# Antibody substitutions against Paramecium ubiquitin-related modifier 1 homolog

The target is the ubiquitin-related modifier 1 homolog from Paramecium: MKIIVDFGGGLDICFENKKELTLEFEEQQIKMTDLITRLKTLCNPKKLDFFYTQQLRPGILVLINDADWELEDKEEAQLQHNDRVSFISTLHGG

The starting antibody Fv, with heavy (H:) and light (L:) chains each numbered sequentially, is: VH: QVQLQQSGPELVRPGVSVKISCKGSGHTSDDYHMHWVRQSHVKSLEWIGVIDPEIGVMNYNQRFKGKATMTVDKSSSTAYLELARLTSEDSAIYYCSRFDFDGDEIKSYWGQGTTLTVSS VL: DIMLTQSPLSLPVSLGDQASISCRSSQGLGGRYAAHLFEWYLQKPGQSPKLLIYKGSRRESGVPDRFSGSGSGTDFILKISRVEAEDLGVYYCFQHSDSSNTFGGGTKLEIK

Backbone model:
């Protein structure tokens, strides 16, 4: 399956200044926590703290198809093929 | 009870620096952002900057770079705003504001404000 | 910088009235997620500003449900379904969708 990820608020600096990634998964069904785990491996290790410490850094807005992930059960949200997931830092640049 | 207590009013001459403090008490969250905002009759509310003390990341309004410096002493739960090379345009009430995060919920707290008067 | 223009500047009401306060940005706020990076504050006379609405529409704890926020693109609205005396003061919108983070100029809600 394919997931489209985009970054706002300067988080792209953690991902080689890419504002959008297209990620491929062999699984037919994944959860948000699976996506976040993949993103942690793609994140620049020197900047990982901007994205994730013991959890996503407080103040990161997470949207699934432009809706707050709280509406989709957050970390347990089920993702579908071609879903767009947005991570937006409210610290605005790091 | 949860509160932010700011240092008292300052009356200063142009060209000097001042350091405003904001001491937190009664907070239960270690995950927070501290903001600084000023208010004047001329420009109303202006956002100065934000700091995440846990990771040491901060972001300044471009207009305040070189003017404002934010620091936090985590051991005393005290945030500081230093303002340099003051002019009469810096006369305002300065507020600290703390955003505590509990999952996706935000609780916000504001200091009482610190009046800065820079004599002309 | 993104400028936020509030209207009206002064809104005289009777207690129990419905009130609407508008905030318009000078340019789009990042398209798809602009509405989530928008806040409303109330400053009562002699007090610090206080958060009412964050993420465009979510009330902070303790804020009565007569307050609602909405909007998209460049146009954002705060509604008060039944104005009470404790609601009087100056309302500010705030956006943090770009690095400038800006407040609106304020709307004074006052008794006729």
């Amino acid at each position: 399956m394919k997931i489209i990820v985009d970054f706002g608020g300067g988080l792209d600096i953690c991902f080689e200044n890419k504002k959008e990634l297209t990620l491929e998964f062999e699984e037919q069904q994944i959860k948000m926590t699976d996506l976040i785990t993949r993103l942690k491996t793609l994140c620049n290790p020197k900047k990982l703290d901007f994205f994730y410490t013991q959890q996503l850094r407080p103040g990161i807005l997470v949207l699934i198809n432009d809706a707050d992930w709280e509406l989709e059960d957050k970390e347990e949200a089920q993702l579908q093929h071609n879903d767009r997931v947005s991570f937006i830092s409210t610290l605005h640049g790091g | 009870q949860v509160q932010l207590q700011q240092s008292g009013p300052e009356l200063v001459r142009p060209g000097v620096s001042v350091k405003i403090s904001c001491k937190g008490s009664g907070h239960t969250s270690d995950d927070y952002h501290m903001h600084w905002v000023r208010q004047s009759h001329v420009k109303s509310l202006e956002w100065i900057g934000v700091i995440d003390p846990e990771i040491g990341v901060m972001n300044y309004n471009q207009r305040f770079k070189g003017k404002a410096t934010m620091t936090v002493d985590k051991s005393s739960s005290t945030a500081y705003l230093e303002l340099a090379r003051l002019t009469s345009e810096d006369s305002a009430i300065y507020y600290c504001s703390r955003f505590d995060f509990d999952g996706d919920e935000i609780k916000s707290y504001w200091g009482q404000g610190t009046t800065l008067t820079v004599s002309s | 910088d993104i400028m936020l223009t509030q209207s009206p500047l002064s809104l005289p009401v009777s207690l129990g009235d419905q009130a609407s306060i508008s905030c318009r940005s000078s340019q789009g706020l990042g398209g798809r997620y602009a509405a989530h990076l928008f806040e409303w504050y109330l400053q009562k006379p002699g007090q610090s500003p206080k958060l009412l609405i964050y993420k465009g529409s979510r009330r902070e704890s303790g804020v009565p449900d007569r307050f609602s926020g909405s909007g998209s693109g460049t146009d954002f609205i705060l509604k008060i379904s039944r104005v009470e005396a404790e609601d009087l003061g100056v309302y500010y919108c705030f956006q943090h969708s770009d690095s400038s983070n800006t407040f609106g100029g304020g709307t004074k809600l006052e008794i006729k």

Every structure and outcome here comes from computer prediction, not from a laboratory measurement.

## Design 1: H:Asn101, L:Tyr96

The first design has asparagine in place of H:Phe101, which packs against target Pro58 and Gly59, and tyrosine in place of L:His96, which touches target Thr90. Predicted affinity falls sharply, and the starting sequence remains the parent sequence. The model finds no reliable binding arrangement. Losing an aromatic ring against proline could be costly, but the larger tyrosine could also be responsible.

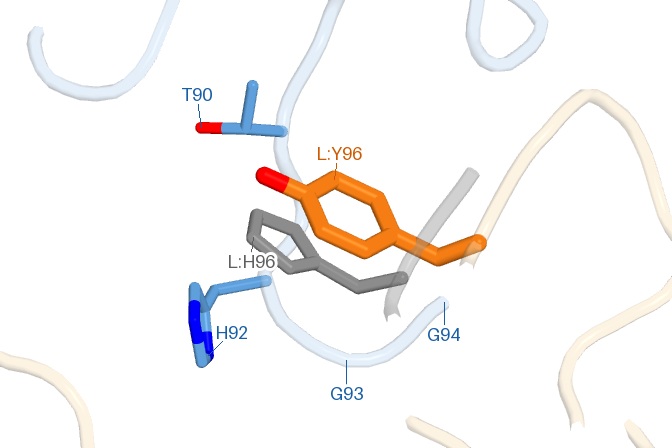
Tyrosine in place of L:His96 near target Thr90 and His92, with the old side chain gray, the new one orange and the target blue. In every panel, a dashed line is a polar contact in that particular model; only those that persist from model to model count as bonds in the text.

## Design 2: H:Asn31, H:Val33, H:Phe52, H:Ser101

Asparagine goes in place of H:Asp31 and phenylalanine in place of H:Asp52, both salt-bridge partners of target Arg57. Valine stands in place of H:His33, which hydrogen-bonds to the target Pro58 backbone, and serine in place of H:Phe101. By the model, this design is far less likely to bind, and it is dropped. Its placement is uncertain, plausibly because so much charge pairing and packing around one target loop disappears together.

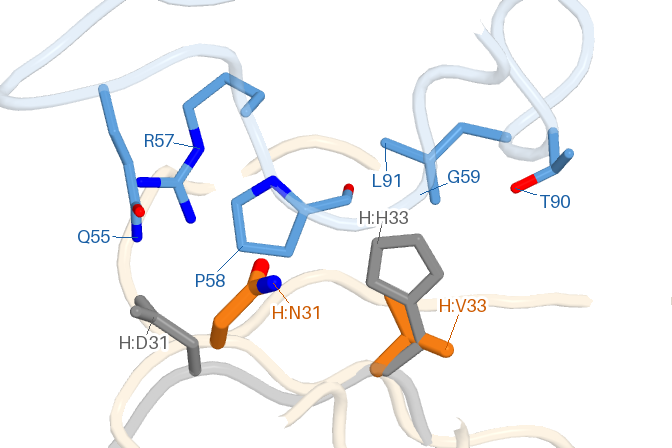
Asparagine in place of H:Asp31 and valine in place of H:His33, overlaid on the parent complex near target Gln55, Arg57 and Pro58.

## Design 3: H:Ala57, H:Tyr101

Here alanine sits in place of H:Val57, which contacts target Phe50 and Leu91, and tyrosine in place of H:Phe101. Predicted affinity hardly moves, so the parent sequence stays. Alanine loses Leu91 but still reaches Phe50, while tyrosine preserves the packing on Pro58 and Gly59. Keeping an aromatic ring probably explains the tolerance at H:101.

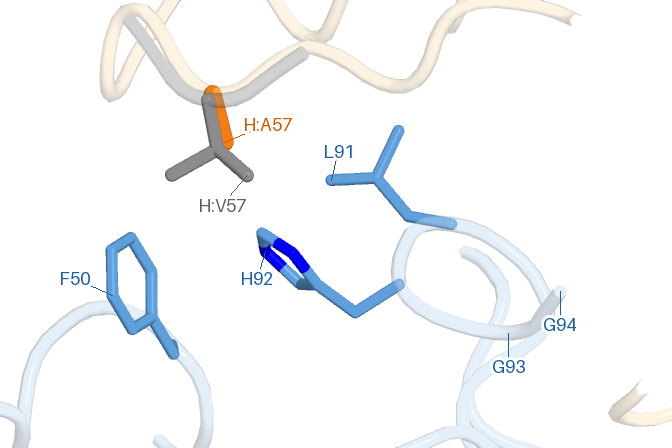
Alanine in place of H:Val57, near target Phe50 and Leu91.

## Design 4: H:Pro103, L:His101

This design puts proline in place of H:Gly103, which grazes target Lys74, and histidine in place of L:Asn101, which has no lasting target contact. It is about as good a predicted binder as the parent sequence and is not adopted. Proline's backbone hydrogen-bonds to Lys74, and histidine brushes the target's C-terminal tail. Meanwhile H:Asp104 loses both its salt bridge to Lys74 and its unfavorable closeness to target Glu70, so gains and losses may cancel.

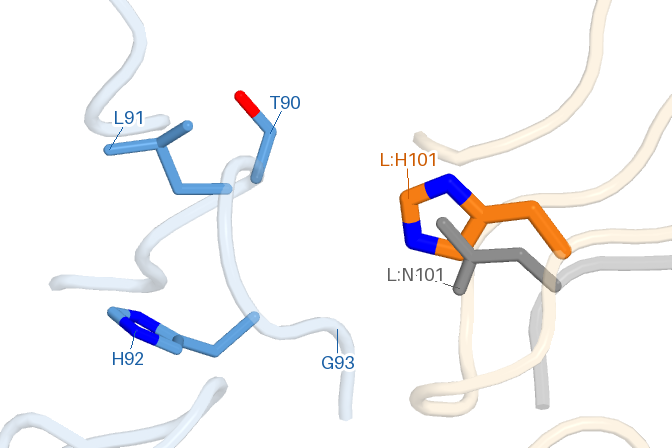
Histidine in place of L:Asn101, beside target Thr90 through Gly93.

## Design 5: H:Leu55, H:Arg59, H:Glu101, H:Arg104

Leucine comes in place of H:Ile55, which touches target Asp49 and Arg57, and arginine in place of H:Asn59, which hydrogen-bonds to the target Leu91 backbone. Glutamate in place of H:Phe101 and arginine in place of H:Asp104 complete the set. The combination is predicted to weaken binding greatly and is discarded.

The antibody shifts on the target. Glutamate finds the Gly59 backbone, but neither arginine holds a contact, and H:Asp31 and H:His33 lose their hydrogen bonds. Trading fitted side chains for flexible, charged ones may unseat the heavy chain.

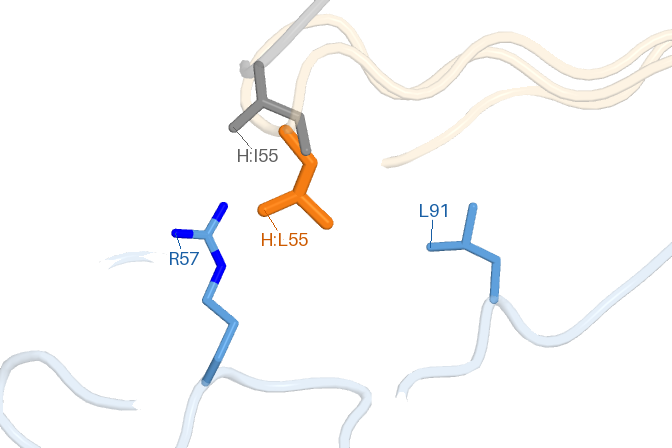
Leucine in place of H:Ile55 near target Arg57 and Leu91, with the parent overlaid on the new complex.

## Design 6: H:Ala57, H:Ser104

Alanine in place of H:Val57 now accompanies serine in place of H:Asp104, the neighbor of target Glu70 and Lys74. Binding is predicted to stay much the same, and the parent sequence stands. Serine still touches Glu70. It gives up attraction to lysine along with repulsion from glutamate, which may be an even trade.

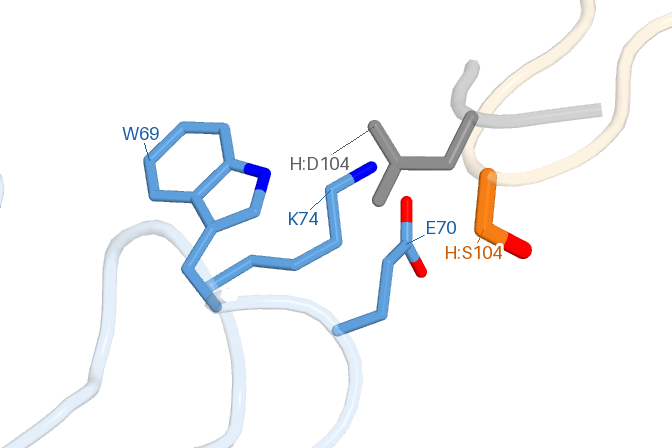
Serine in place of H:Asp104, near target Trp69, Glu70 and Lys74.

## Design 7: H:Leu102, H:Ser104

Serine in place of H:Asp104 returns with leucine in place of H:Asp102, which makes no regular target contact. The pair is predicted to strengthen binding, and this design becomes the parent sequence.

Serine again touches Glu70, leucine finds no partner, and H:Asp31 loses its salt bridge to target Arg57, so contacts do not explain the gain. Removing both negative charges may help the loop sit near acidic target Asp68 and Glu70.

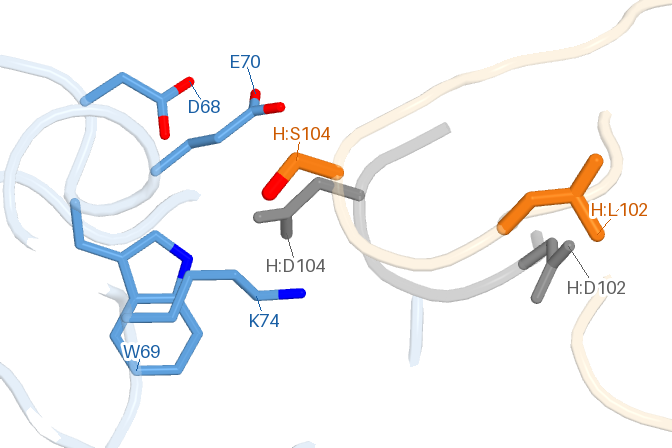
Serine in place of H:Asp104 and leucine in place of H:Asp102, near target Asp68, Glu70 and Lys74.

## Design 8: H:Asp54, H:Ala57, L:Gly97, L:Glu98

The heavy chain takes aspartate in place of H:Glu54, which rests against target Arg57, and alanine in place of H:Val57. The light chain takes glycine in place of L:Ser97, which skims the target's tail, and glutamate in place of L:Asp98, whose backbone hydrogen-bonds to target Gly93 and Gly94. Predicted affinity rises, and all four substitutions enter the parent sequence.

The shorter H:Asp54 forms a salt bridge with Arg57, while the longer L:Glu98 reaches the backbone of target Gly9 and Gly10. Glycine-rich loops expose backbone NH groups that suit a carboxylate. Either new interaction could contribute.

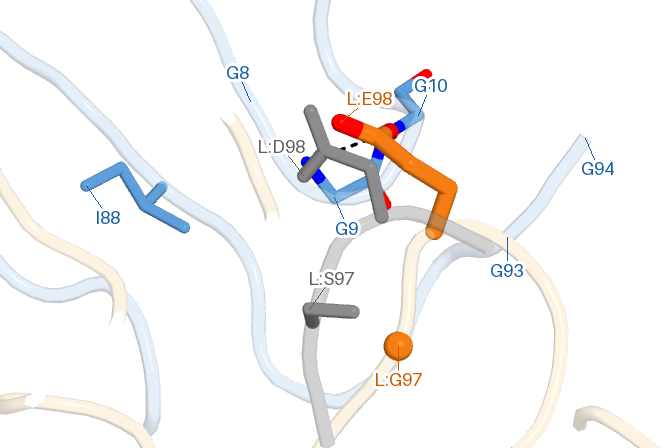
Glutamate in place of L:Asp98 and glycine in place of L:Ser97, near target Gly9, Gly10, Gly93 and Gly94.

## Design 9: H:Glu52, H:Gln55

Next comes glutamate in place of H:Asp52, which contacts target Arg57 and Leu91, and glutamine in place of H:Ile55, now packed against target Asp49 and Phe50. The result is a much poorer predicted binder and is set aside. Glutamate keeps the salt bridge but loses Leu91, and glutamine leaves Phe50. H:Asn59 and L:Glu98 also lose their hydrogen bonds, suggesting that shape matters here as well as charge.

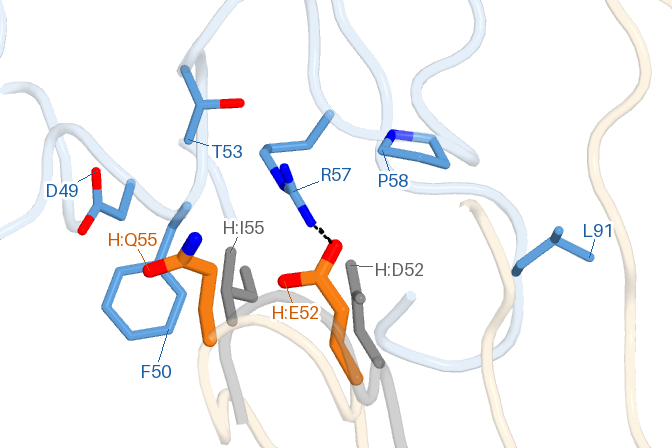
Glutamine in place of H:Ile55 and glutamate in place of H:Asp52, near target Phe50, Arg57 and Leu91.

## Design 10: H:Leu55, H:Ile59

Leucine in place of H:Ile55 is paired with isoleucine in place of H:Asn59, the hydrogen-bond partner of target Leu91. This design is predicted to bind far more weakly and goes no further. Leucine retains Asp49 and Phe50, and isoleucine packs along the target's tail, but its side chain cannot hydrogen-bond. L:Glu98 also releases Gly9 and Gly10. Added nonpolar contact apparently cannot replace these backbone interactions, though leucine may share the blame.

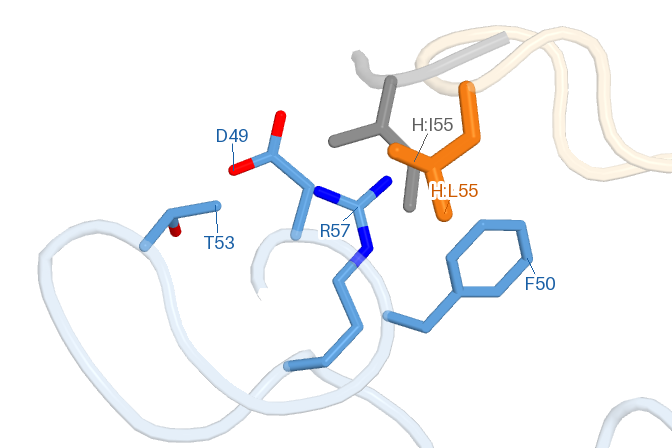
Leucine in place of H:Ile55, near target Asp49, Phe50 and Arg57.

## Design 11: H:Arg101, L:Thr99

Arginine appears in place of H:Phe101, the ring against target Pro58 and Gly59, and threonine in place of L:Ser99, which brushes target Gly93. Predicted affinity drops steeply, leaving the parent sequence unchanged. No dependable complex emerges. Every nonaromatic residue tried at H:101 accompanies a large predicted loss, which points to the ring, although other substitutions are always present.

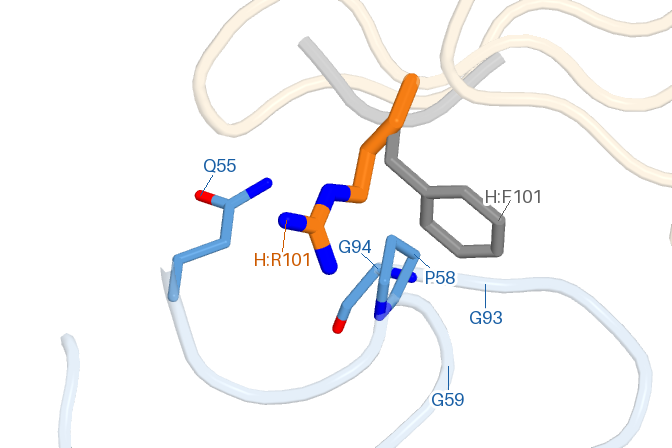
Arginine in place of H:Phe101, near target Pro58 and Gly59.

## Design 12: H:Glu107, L:Asp98

This design has glutamate in place of H:Lys107, which has no stable target partner, and aspartate in place of L:Glu98, which binds the target Gly9 and Gly10 backbone. It is less likely to bind, by the model, and is not kept. Aspartate holds only Gly9, and H:Glu107 makes no contact. Shorter reach may matter, as may added negative charge on the loop that faces the target's acidic patch.

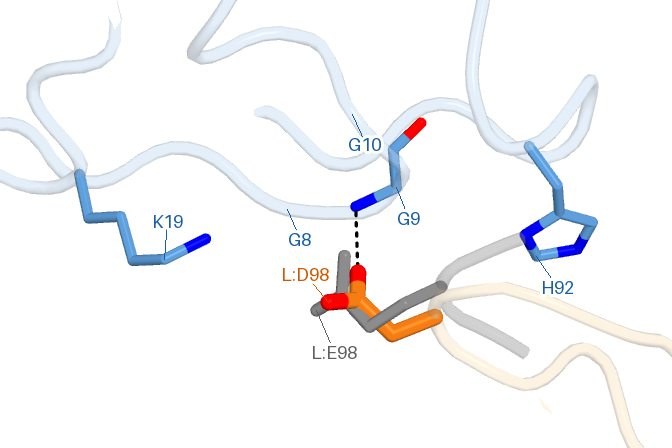
Aspartate in place of L:Glu98, near target Gly9 and Gly10.

## Design 13: H:Thr58, H:Val99, H:Arg107, L:Ile38

Threonine goes in place of H:Met58, which grazes target Leu91. Valine in place of H:Phe99, arginine in place of H:Lys107 and isoleucine in place of L:Phe38 alter positions without consistent target contact. Together they are predicted to weaken binding severely, so the parent sequence is retained. None of the new residues engages the target, yet the antibody shifts. Altered packing beneath its loops is a possible cause.

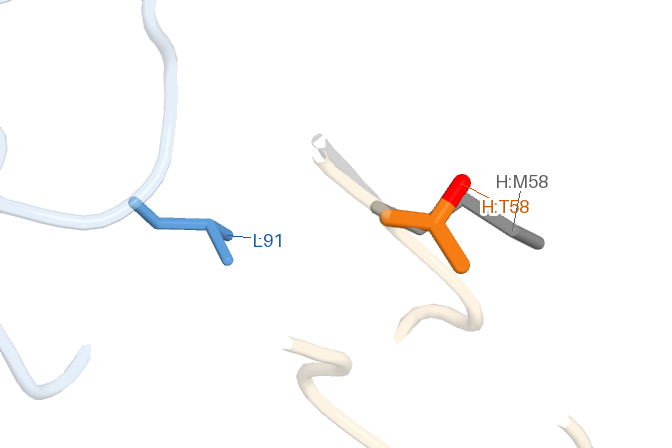
Threonine in place of H:Met58, near target Leu91.

## Design 14: H:Glu54, L:Lys35, L:Leu56, L:Asn99

Glutamate returns in place of H:Asp54, which pairs with target Arg57, and asparagine comes in place of L:Ser99, beside target Gly93. Lysine in place of L:Ala35 and leucine in place of L:Gly56 change noncontacting positions. This is a poorer predicted binder and is passed over. H:Glu54 touches Arg57 without a salt bridge, L:Glu98 loses its hydrogen bonds, and L:Leu37 leaves target Ile88. Any of these losses could count.

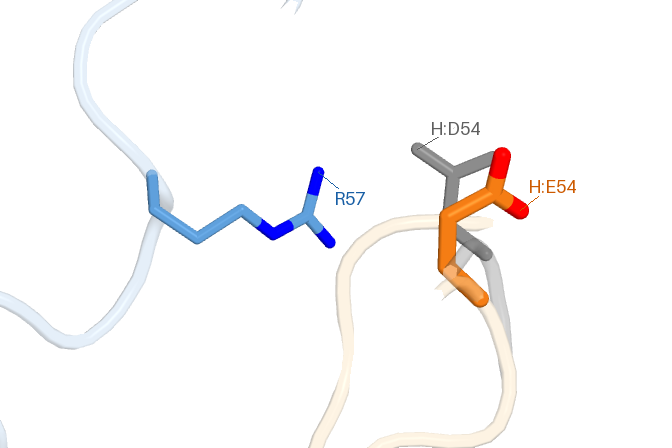
Glutamate in place of H:Asp54, beside target Arg57.

## Design 15: H:Thr58, L:Glu30

Threonine in place of H:Met58, at the edge of target Leu91, joins glutamate in place of the noncontacting L:Gly30. Predicted affinity is essentially level, and the parent sequence holds. Neither new residue engages the target, and L:Glu98 loses its bond to Gly10. That bond therefore looks dispensable, and threonine alone is unlikely to explain design 13.

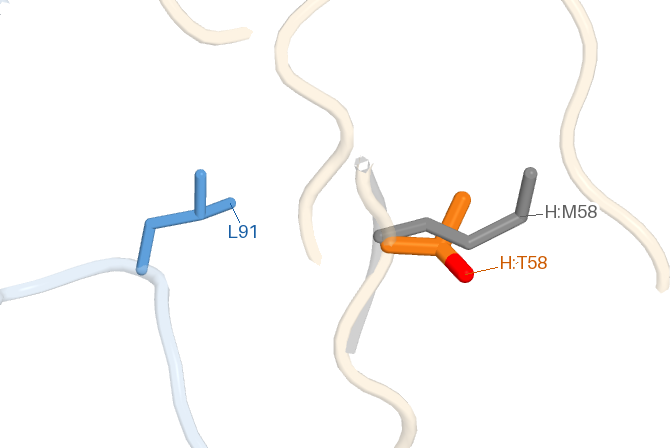
Threonine in place of H:Met58, with target Leu91 nearby.

## Design 16: H:Thr99, L:Ile31

Here threonine stands in place of H:Phe99 and isoleucine in place of L:Gly31, neither of which has a persistent target contact. The design is predicted to bind more tightly and becomes the parent sequence. The new residues also lack contacts, so the gain has no direct explanation. Isoleucine might stiffen the loop carrying L:Arg32 and L:Tyr33, which do meet the target, but threonine could equally contribute.

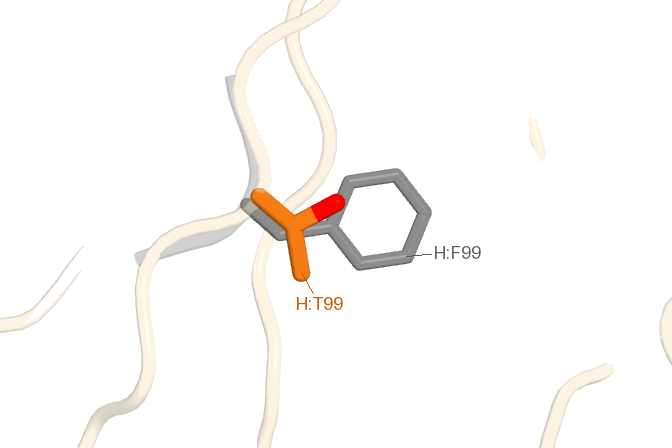
Threonine in place of H:Phe99, with no target residue close enough to show.

## The resulting antibody

The best design overall combines the substitutions from designs 7, 8 and 16, and is predicted to bind far more tightly than the starting antibody: VH: QVQLQQSGPELVRPGVSVKISCKGSGHTSDDYHMHWVRQSHVKSLEWIGVIDPDIGAMNYNQRFKGKATMTVDKSSSTAYLELARLTSEDSAIYYCSRTDFLGSEIKSYWGQGTTLTVSS VL: DIMLTQSPLSLPVSLGDQASISCRSSQGLGIRYAAHLFEWYLQKPGQSPKLLIYKGSRRESGVPDRFSGSGSGTDFILKISRVEAEDLGVYYCFQHGESSNTFGGGTKLEIK

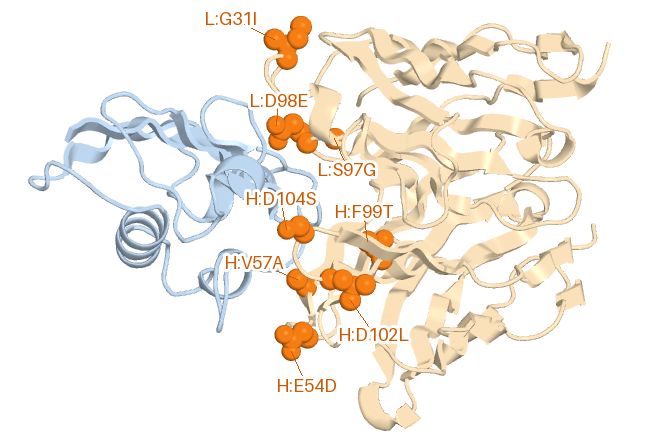
The whole final complex, with the target pale blue, the antibody pale orange and the substituted side chains as orange spheres.

## What the target wants from a binder

The predictions favor an aromatic ring at H:101 against target Pro58 and Gly59, and short acidic side chains at H:52 and H:54 around target Arg57. H:Asp31 and H:His33 add hydrogen bonds to the same target loop. Nonpolar H:Ile55 covers target Phe50, with alanine sufficient at H:57. Exposed target backbone suits polar partners: H:Asn59 for Leu91 and L:Glu98 for Gly9.

In the light chain, L:Tyr33, L:His36 and L:Leu37 cover the hydrophobic patch of target Leu61, Leu63 and Ile88. L:Arg32, L:Lys55 and L:Arg58 pair with target Asp6, Asp66, Asp68 and Glu70. These residues are never varied, so their importance is inferred from the modelled structure.

The predictions also favor uncharged residues at H:102 and H:104, near the target's acidic patch, and the indirectly acting pair H:Thr99 and L:Ile31. They argue against removing the ring at H:101, replacing H:Asn59, or reshaping H:Asp52 and H:Ile55, with the caution that each of these is tested only in combination.